# Minibinder design against a bacterial HD domain-containing protein

The target was a bacterial HD domain-containing protein.

Target sequence: MQIIEKIISNFSNNNSLYIGEKLTMSEHMIQSAMLAEKSKCNDDLICSCLLHDYGHFLIDSPDELVKNKLDGGHELIGYEYLKKFFKKQIVEPIRYHVLAKRYLARNKTYFEKLSKASKVSLELQGGILNDKDTESFKRKSYFKSSILLRKFDEAAKKTYVKMKTIHDYKKLLISKII

Starting binder sequence: GRRKYAKFIKLAAKRLLKLAGGNSEVADMAYPAAKKIRKAAKKAKGDDEKFKEQLEDILEEFADKVDKFYESQ

Modelled complex:
């Protein structure tokens, strides 16, 4: 049953909209994984992309937050839950993908190209990263993979495209469970 | 911080963007509201009820600004 069946169930049964975009949360995460596949990323990063916003499903379930002692932003909630089942290479980019957004937003061109929803959420998440926190973030172990994940995350907002389903990723998920 | 405010932050994002309704000028008005919410979360220092009260006040102020914007058009 276990974690694979829970993940598939959440993707299939939680039809929450990806706030401010014309996609469900599941569609957004699957599209992120599809973009990573198209870019020929390794399977760890594809899995990171697939699961990067999983914490939102947990926020929608307050009992799950309490039961698992989860707290923080969606990326930390997802990281703290998923790290029990997946290795660092997968979960560390998830942990840092919001910091990656705040870091990338220091670049004016990147900031201007953010969707309106992403600009609003950027402010709610702490705003553009300051100089002190930038230096701290750049020293983190999965800094570069977090940057790649965030770029796919931002690009995964297209409607009317052919989509895979979560079932297309079941073998990948099984292969990455520890 | 981003401690135990996750569901309130998600709610705030949903409400700000719903009220903006895809209108570019109203979406720009959401940025100051988001800054106020971030500051309120920082000042609440983990006091959930204090943050919840401040969040509702900020969201009501934003809704009022949106109403006045459309009335002035």
């Amino acid at each position: 049953m276990q974690i694979i069946e829970k993940i598939i169930s959440n993707f299939s049964n939680n039809n929450s909209l990806y706030i401010g975009e014309k996609l469900t949360m599941s569609e957004h995460m699957i599209q992120s994984a599809m973009l990573a596949e198209k870019s020929k990323c390794n399977d760890d990063l594809i899995c990171s992309c697939l699961l990067h916003d999983y914490g939102h499903f947990l926020i929608d379930s307050p009992d799950e937050l309490v039961k698992n002692k989860l707290d923080g932003g969606h990326e930390l909630i997802g990281y703290e839950y998923l790290k029990k089942f997946f290795k660092k290479q997968i979960v560390e980019p998830i942990r840092y993908h919001v910091l990656a957004k705040r870091y990338l937003a220091r670049n004016k061109t990147y900031f201007e190209k953010l969707s309106k929803a992403s600009k609003v959420s950027l402010e709610l998440q702490g705003g553009i990263l300051n100089d002190k926190d930038t230096e701290s973030f750049k020293r983190k172990s999965y800094f570069k993979s977090s940057i790649l994940l965030r770029k796919f995350d931002e690009a995964a907002k297209k409607t009317y495209v052919k989509m895979k389903t979560i079932h297309d990723y079941k073998k990948l998920l099984i292969s990455k469970i520890i | 911080g981003r401690r135990k405010y996750a569901k309130f932050i998600k709610l705030a994002a949903k409400r700000l963007l719903k009220l903006a309704g895809g209108n570019s000028e109203v979406a720009d008005m959401a940025y100051p509201a988001a800054k106020k919410i971030r500051k309120a979360a920082k000042k609440a220092k983990g006091d959930d009820e204090k943050f919840k009260e401040q969040l509702e006040d900020i969201l009501e102020e934003f809704a009022d600004k949106v109403d006045k914007f459309y009335e002035s058009q």

All structures and changes in binding described here were computed, not measured.

## Step 1: K4R, K7F, I9N

All three changes fell in the binder's first helix, where K4 grazed target D71, K7 grazed target I59, and I9 rested against target L124. With them, the binder was predicted to bind worse than the parent (the best design so far, here the starting one). The variant had no reliable pose, so the loss could not be traced to any one change.

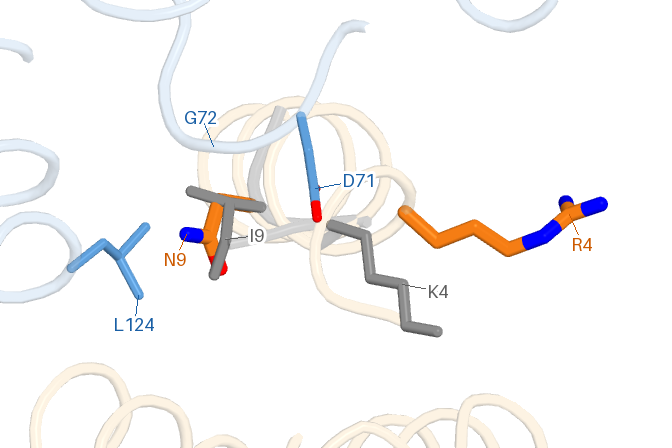
I9N and K4R near target D71, G72 and L124, with old side chains in gray, new ones in orange and target residues in blue. Each close-up shows one of several predicted models, with close polar atoms joined by dashes; only those that persist from model to model count as bonds in the text.

## Step 2: R3K, I37L

Binder R3 shared a backbone-to-backbone hydrogen bond with target G72, and I37, in helix 2, lay against target L124. Relative to the parent, the pair made a poorer predicted binder. Both swaps were chemically conservative, but the model could not place the variant with confidence, leaving the cause unclear.

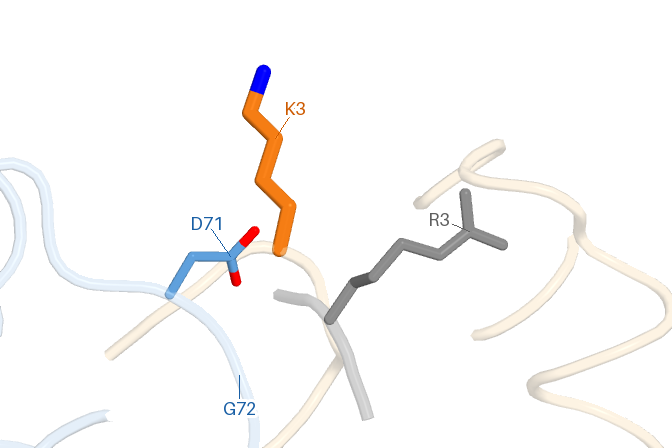
R3K near target D71 and G72, with the variant laid onto the parent's pose.

## Step 3: K4R, L11M

In helix 1, K4 only brushed target D71, and L11 had no lasting contact with the target. The variant's modelled grip was tighter than before, and it became the parent.

Neither new side chain touched the target steadily. Binder R3 gained a backbone hydrogen bond to target D71, while K10 lost its packing on target H56 and L17 on target G20. These contacts did not clearly explain the gain.

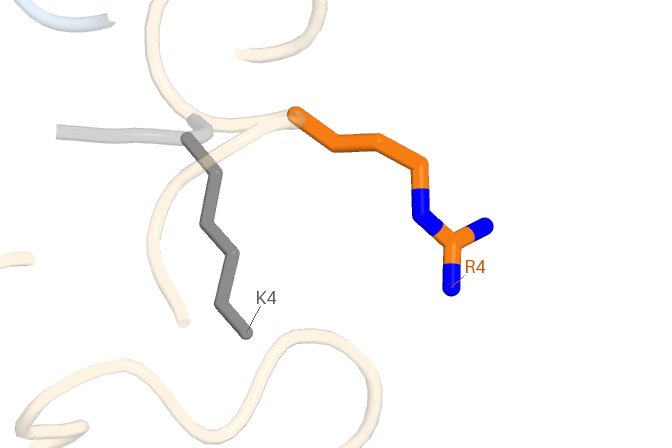
K4R, with the old binder laid onto the new pose and no target residue close enough to be drawn.

## Step 4: A27L

A27, in helix 2, sat against target K116. Introducing leucine increased the predicted affinity, and the change was carried forward.

L27 reached both K116 and A117 of the target, probably covering nonpolar surface that alanine was too short to fill. The pose also shifted. Binder S24 and D28 gained contacts with target K116, and K10 hydrogen-bonded to the target's G72 backbone, while helix 1 gave up contacts with target I19, I59 and D71.

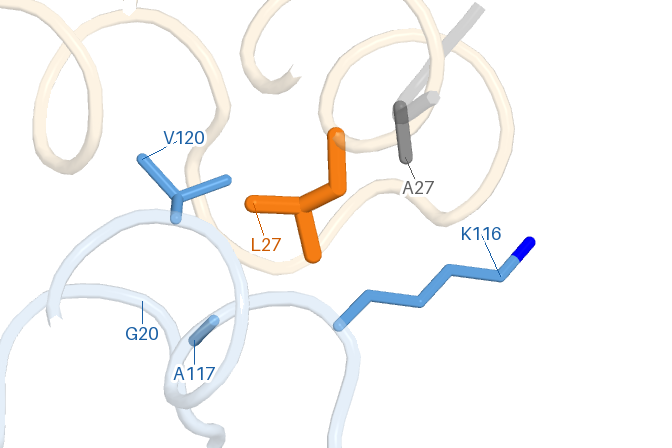
A27L among target G20, K116, A117 and V120.

## Step 5: K10W, K43E, Q54S

K10, in helix 1, hydrogen-bonded to the backbone of target G72. K43 in helix 2 and Q54 in helix 3 had no steady partners on the target. Given these changes, the binder was expected to bind about as well as before, so the parent stayed.

W10 packed against target H56 and I59, and binder A6 met target G72, while E43 and S54 made no lasting contact. The new packing may have merely offset the lost hydrogen bond.

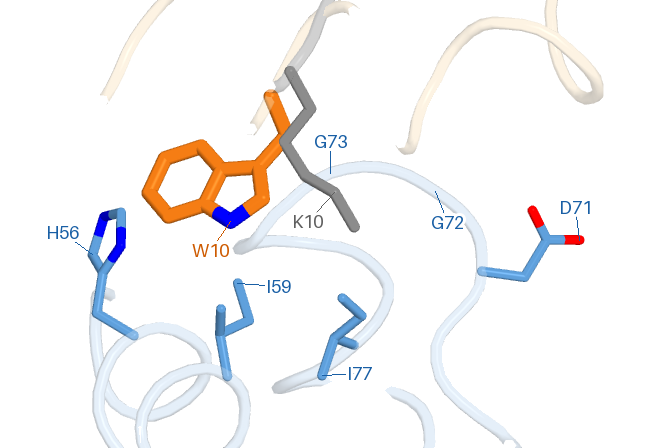
K10W beside target H56, I59, G72, G73 and I77.

## Step 6: K18M, A34I, K35S

K18, in helix 1, skimmed target I19. In helix 2, A34 nestled against target E123 and L124, and K35 lay on E123. Compared with the parent, this set made a far poorer predicted binder, with no dependable pose. A branched isoleucine may have crowded the close approach at position 34, though the other changes could also have contributed.

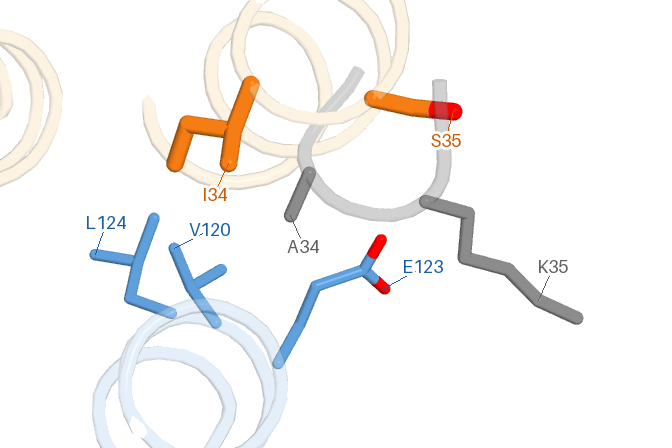
A34I and K35S near target V120, E123 and L124.

## Step 7: A30E, K35Y

Both positions were in helix 2, with A30 against target V120 and K35 against target E123. The variant's computed grip was far looser than before, and its placement was uncertain. Glutamate would have put a charge against a nonpolar valine, and tyrosine removed a positive charge beside the acidic E123. Either could have been costly.

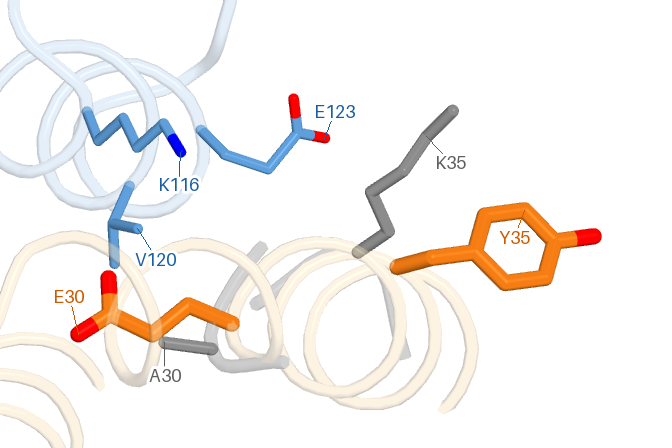
K35Y and A30E near target K116, V120 and E123, with the variant laid onto the parent's pose.

## Step 8: K10F, G22T, S24D

Binder K10 hydrogen-bonded to the target's G72 backbone. G22, in the loop between helices 1 and 2, grazed target G20 and K22, and S24, early in helix 2, hydrogen-bonded to target K116. Introducing the three changes raised the predicted affinity, and all were kept.

F10 settled against target H56, I59, G73 and H74, a patch that seemed to suit a flat nonpolar ring. T22 packed along target G20, E21 and K22. D24 lost the serine's hydrogen bonds but lay against K116, whose charge it complemented. No single change could be given the credit.

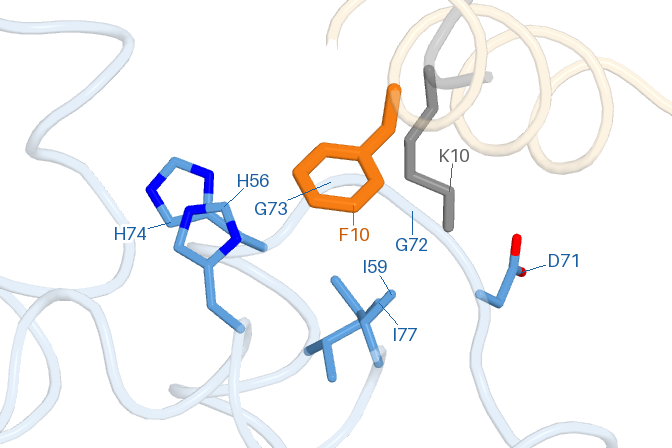
K10F among target H56, I59, G72, G73, H74 and I77.

## Step 9: K14N, A34N

K14, in helix 1, lay on target I19 and formed a salt bridge with target D60. A34 sat against target E123 and L124. With asparagine at both positions, the binder was predicted to bind far worse.

N14 hydrogen-bonded to target H56 but lost both earlier contacts, and N34 retained only L124. Nearby packing rearranged, with binder F10 leaving H56 and I9 leaving L124. The lost salt bridge and a polar amide pressed against leucine were both plausible causes.

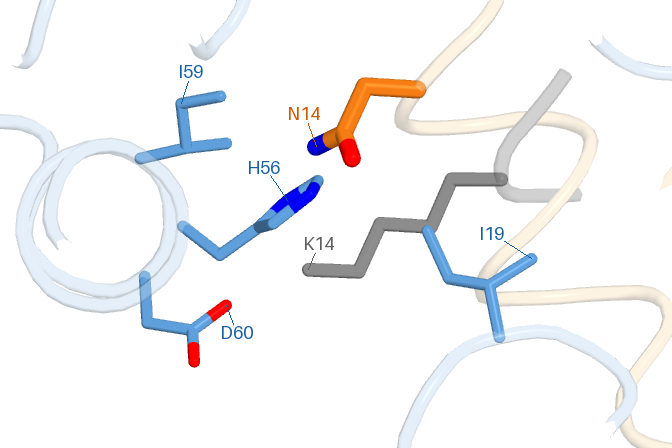
K14N near target I19, H56, I59 and D60.

## Step 10: R38Q

R38, in helix 2, packed on target E123 and G126, formed a salt bridge with E123 and hydrogen-bonded to the G126 backbone. Relative to the parent, glutamine made a poorer predicted binder.

Q38 hydrogen-bonded to the backbone of target E123 and L124 and leaned on L124. These contacts apparently could not replace the hold on the E123 side chain and on G126.

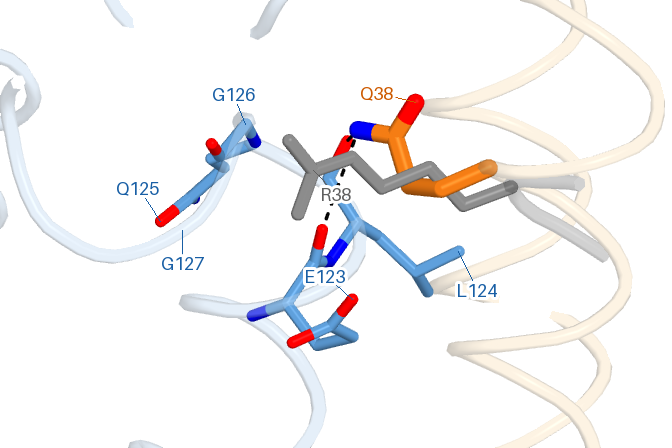
R38Q beside target E123, L124, Q125, G126 and G127.

## Step 11: D24W

Binder D24 rested against target K116. The tryptophan variant's modelled grip was far looser than before.

W24 still lay on K116, so the contacts alone did not explain the drop. A small polar residue, like the earlier serine or aspartate, may have suited the start of helix 2 better than a bulky ring, and aspartate also offered a charge opposite to the lysine's.

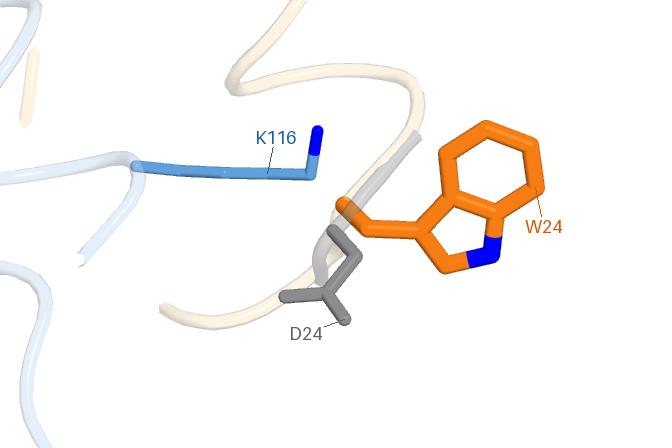
D24W next to target K116.

## Step 12: R4P, A34I, K35M

Binder R4 brushed target D71, A34 sat against target E123 and L124, and K35 lay on E123. Introducing these changes sharply decreased the predicted affinity.

P4 had no steady contact, and M35 only grazed E123. I34 added target V120 to its partners, but binder Y31 lost its packing on target K119, and R38 lost its packing on E123 and its hydrogen bond to target G126. Isoleucine may have wedged helix 2 away, although proline could also have disturbed helix 1.

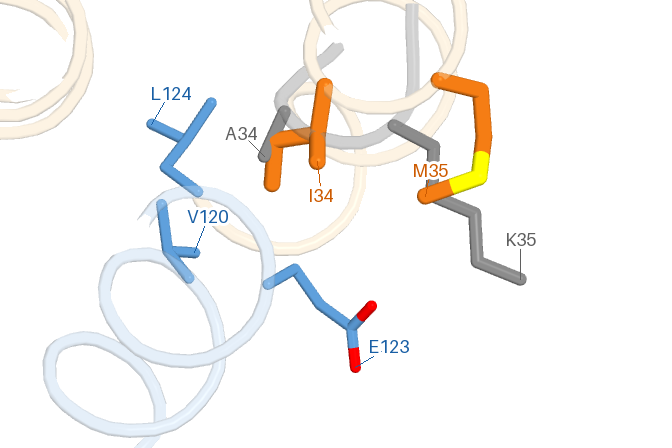
A34I and K35M near target V120, E123 and L124.

## Step 13: F10N, D24E, A34G

Binder F10 packed against target H56, I59, G73 and H74, D24 against target K116, and A34 against target E123 and L124. Given all three changes, the binder was expected to bind worse.

N10 traded the ring's packing for a hydrogen bond to the target's G72 backbone, and G34 hardly reached E123 or L124. E24 stayed on K116. Lost packing at positions 10 and 34 was a likely cause, perhaps compounded by glycine's tendency to weaken helices.

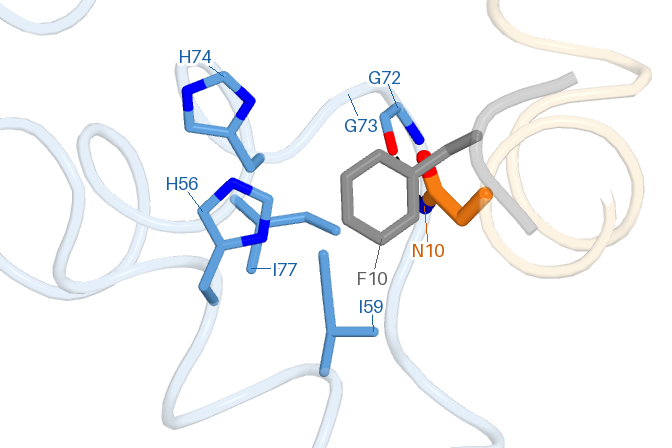
F10N among target H56, I59, G72, G73, H74 and I77.

## Step 14: A13E

A13, in helix 1, touched target L124. Against the parent, glutamate made a better predicted binder, and it was carried forward.

E13 kept the L124 contact and both packed on and hydrogen-bonded to target S121, while binder K14 slipped off target I19. The longer side chain probably filled space that alanine had left open.

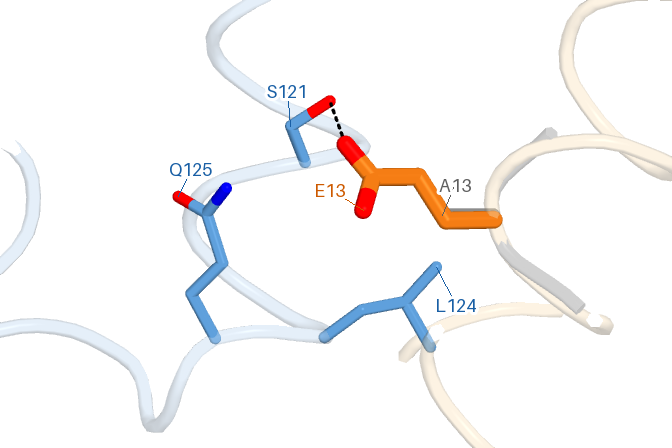
A13E beside target S121, L124 and Q125.

## Step 15: R38H

Binder R38 packed and hydrogen-bonded at target E123 and G126, and formed a salt bridge with E123. The histidine variant's computed grip was about as tight as before, and the parent was retained.

H38 hydrogen-bonded to E123 and packed on G126, keeping the partners that glutamine had given up. This suggested that a salt bridge was not essential, though new contacts from binder K7 to target K67 and L70 may have compensated.

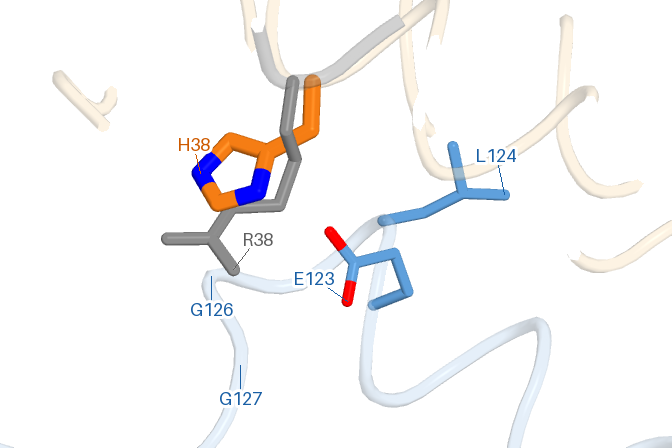
R38H beside target E123, L124, G126 and G127.

## Step 16: E13I, E71K

Binder E13 packed on target S121 and L124 and hydrogen-bonded to S121. Binder E71, in helix 3, had no steady contact. Introducing the pair left the predicted affinity about unchanged, so neither was kept.

I13 packed against target S121, L124 and Q125, and K71 found no lasting partner. Since isoleucine did about as well without the hydrogen bond, filling the space at position 13 probably mattered more than polarity.

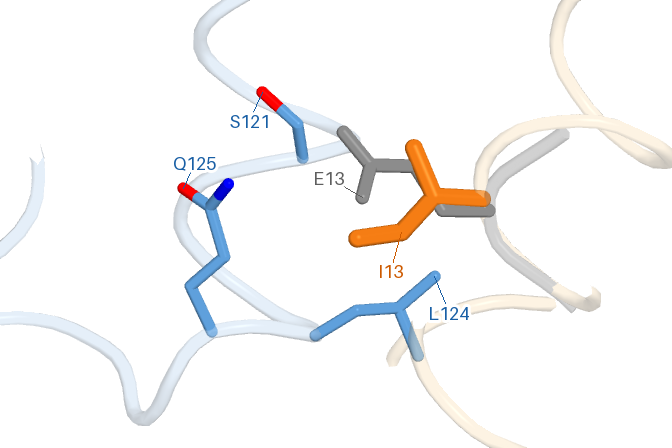
E13I beside target S121, L124 and Q125.

## Step 17: K7F

In the parent, K7 of helix 1 lay against target L65. With phenylalanine there, the binder was predicted to bind better, and the variant became the parent.

F7 packed against target I59, G72 and I77, a largely nonpolar patch that likely preferred a ring to a charged chain. Binder R3 also gained packing on target D71 and L76 and a backbone hydrogen bond with target G72.

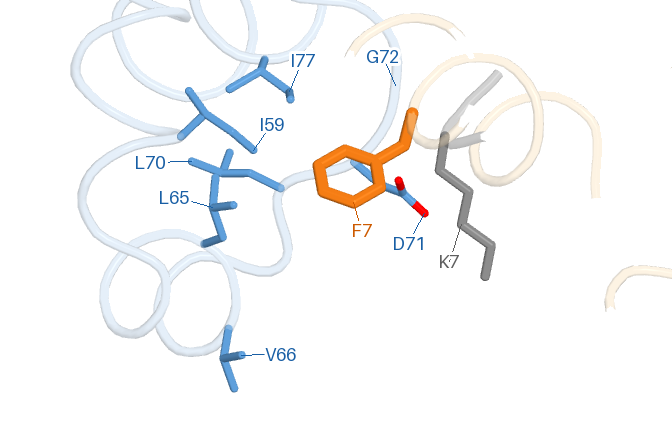
K7F among target I59, L65, L70, G72 and I77.

## Step 18: I9N, K14R

In helix 1, I9 rested on target L124 and K14 on target I19. Relative to the parent, the pair made a better predicted binder, and both changes were kept.

N9 stayed against L124. R14 packed on target I19 and I59, hydrogen-bonded to target H56 and formed a salt bridge with target D60, while binder Y31 lost its contact with target V120. Arginine's reach and broad charged tip offered a plausible reason, but it was not tested alone.

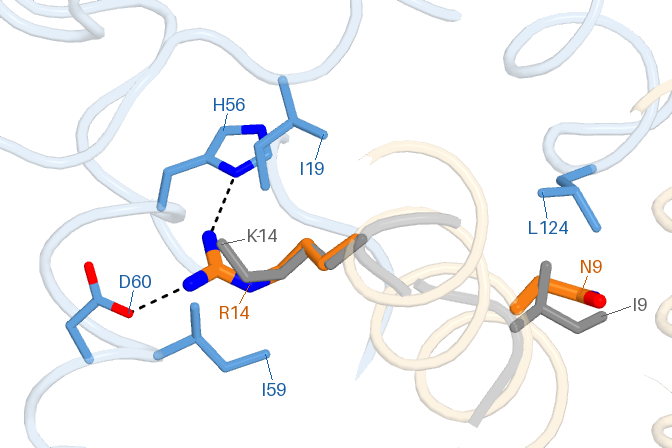
K14R and I9N near target I19, H56, I59, D60 and L124.

## The best design

The design from step 18 was the best overall, with a confidently modelled interface and far better predicted binding than the start. It carried K4R, K7F, I9N, K10F, L11M, A13E, K14R, G22T, S24D and A27L. Three of these had lost together in step 1, so a change's effect apparently depended on the surrounding sequence.

Final binder sequence: GRRRYAFFNFMAERRLLKLAGTNDEVLDMAYPAAKKIRKAAKKAKGDDEKFKEQLEDILEEFADKVDKFYESQ

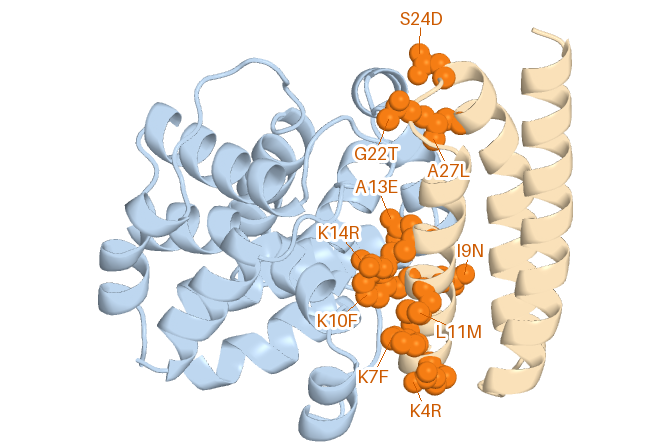
The final complex, with the target in pale blue, the binder in pale orange and side chains that differ from the start as orange spheres.

## What the predictions favored

On binder helix 1, the predictions favored phenylalanines at positions 7 and 10, together covering target H56, I59, L65, G72 to H74 and I77. Position 13 suited a side chain larger than alanine, polar or not, against target S121 and L124. Position 14 suited a long, positive one reaching target H56 and D60. Binder R3 and R4 paired with target E80 and D71, and L17 lay on target I19, A117 and V120.

In the loop and helix 2, the favored design had threonine at 22 along target G20 to K22, a small polar residue at 24 beside target K116, and leucine at 27 against K116 and A117. Alanines at 30 and 34 sat close to target V120, E123 and L124, with I37 also on L124. Binder Y31, K35 and R38 surrounded E123, and histidine served about as well at 38.

The clearest changes to avoid were tryptophan at 24 and glutamine at 38. Every variant that replaced A30, A34 or K35, or put asparagine at 10 or 14, was also predicted to bind worse, although each of those changes came with others.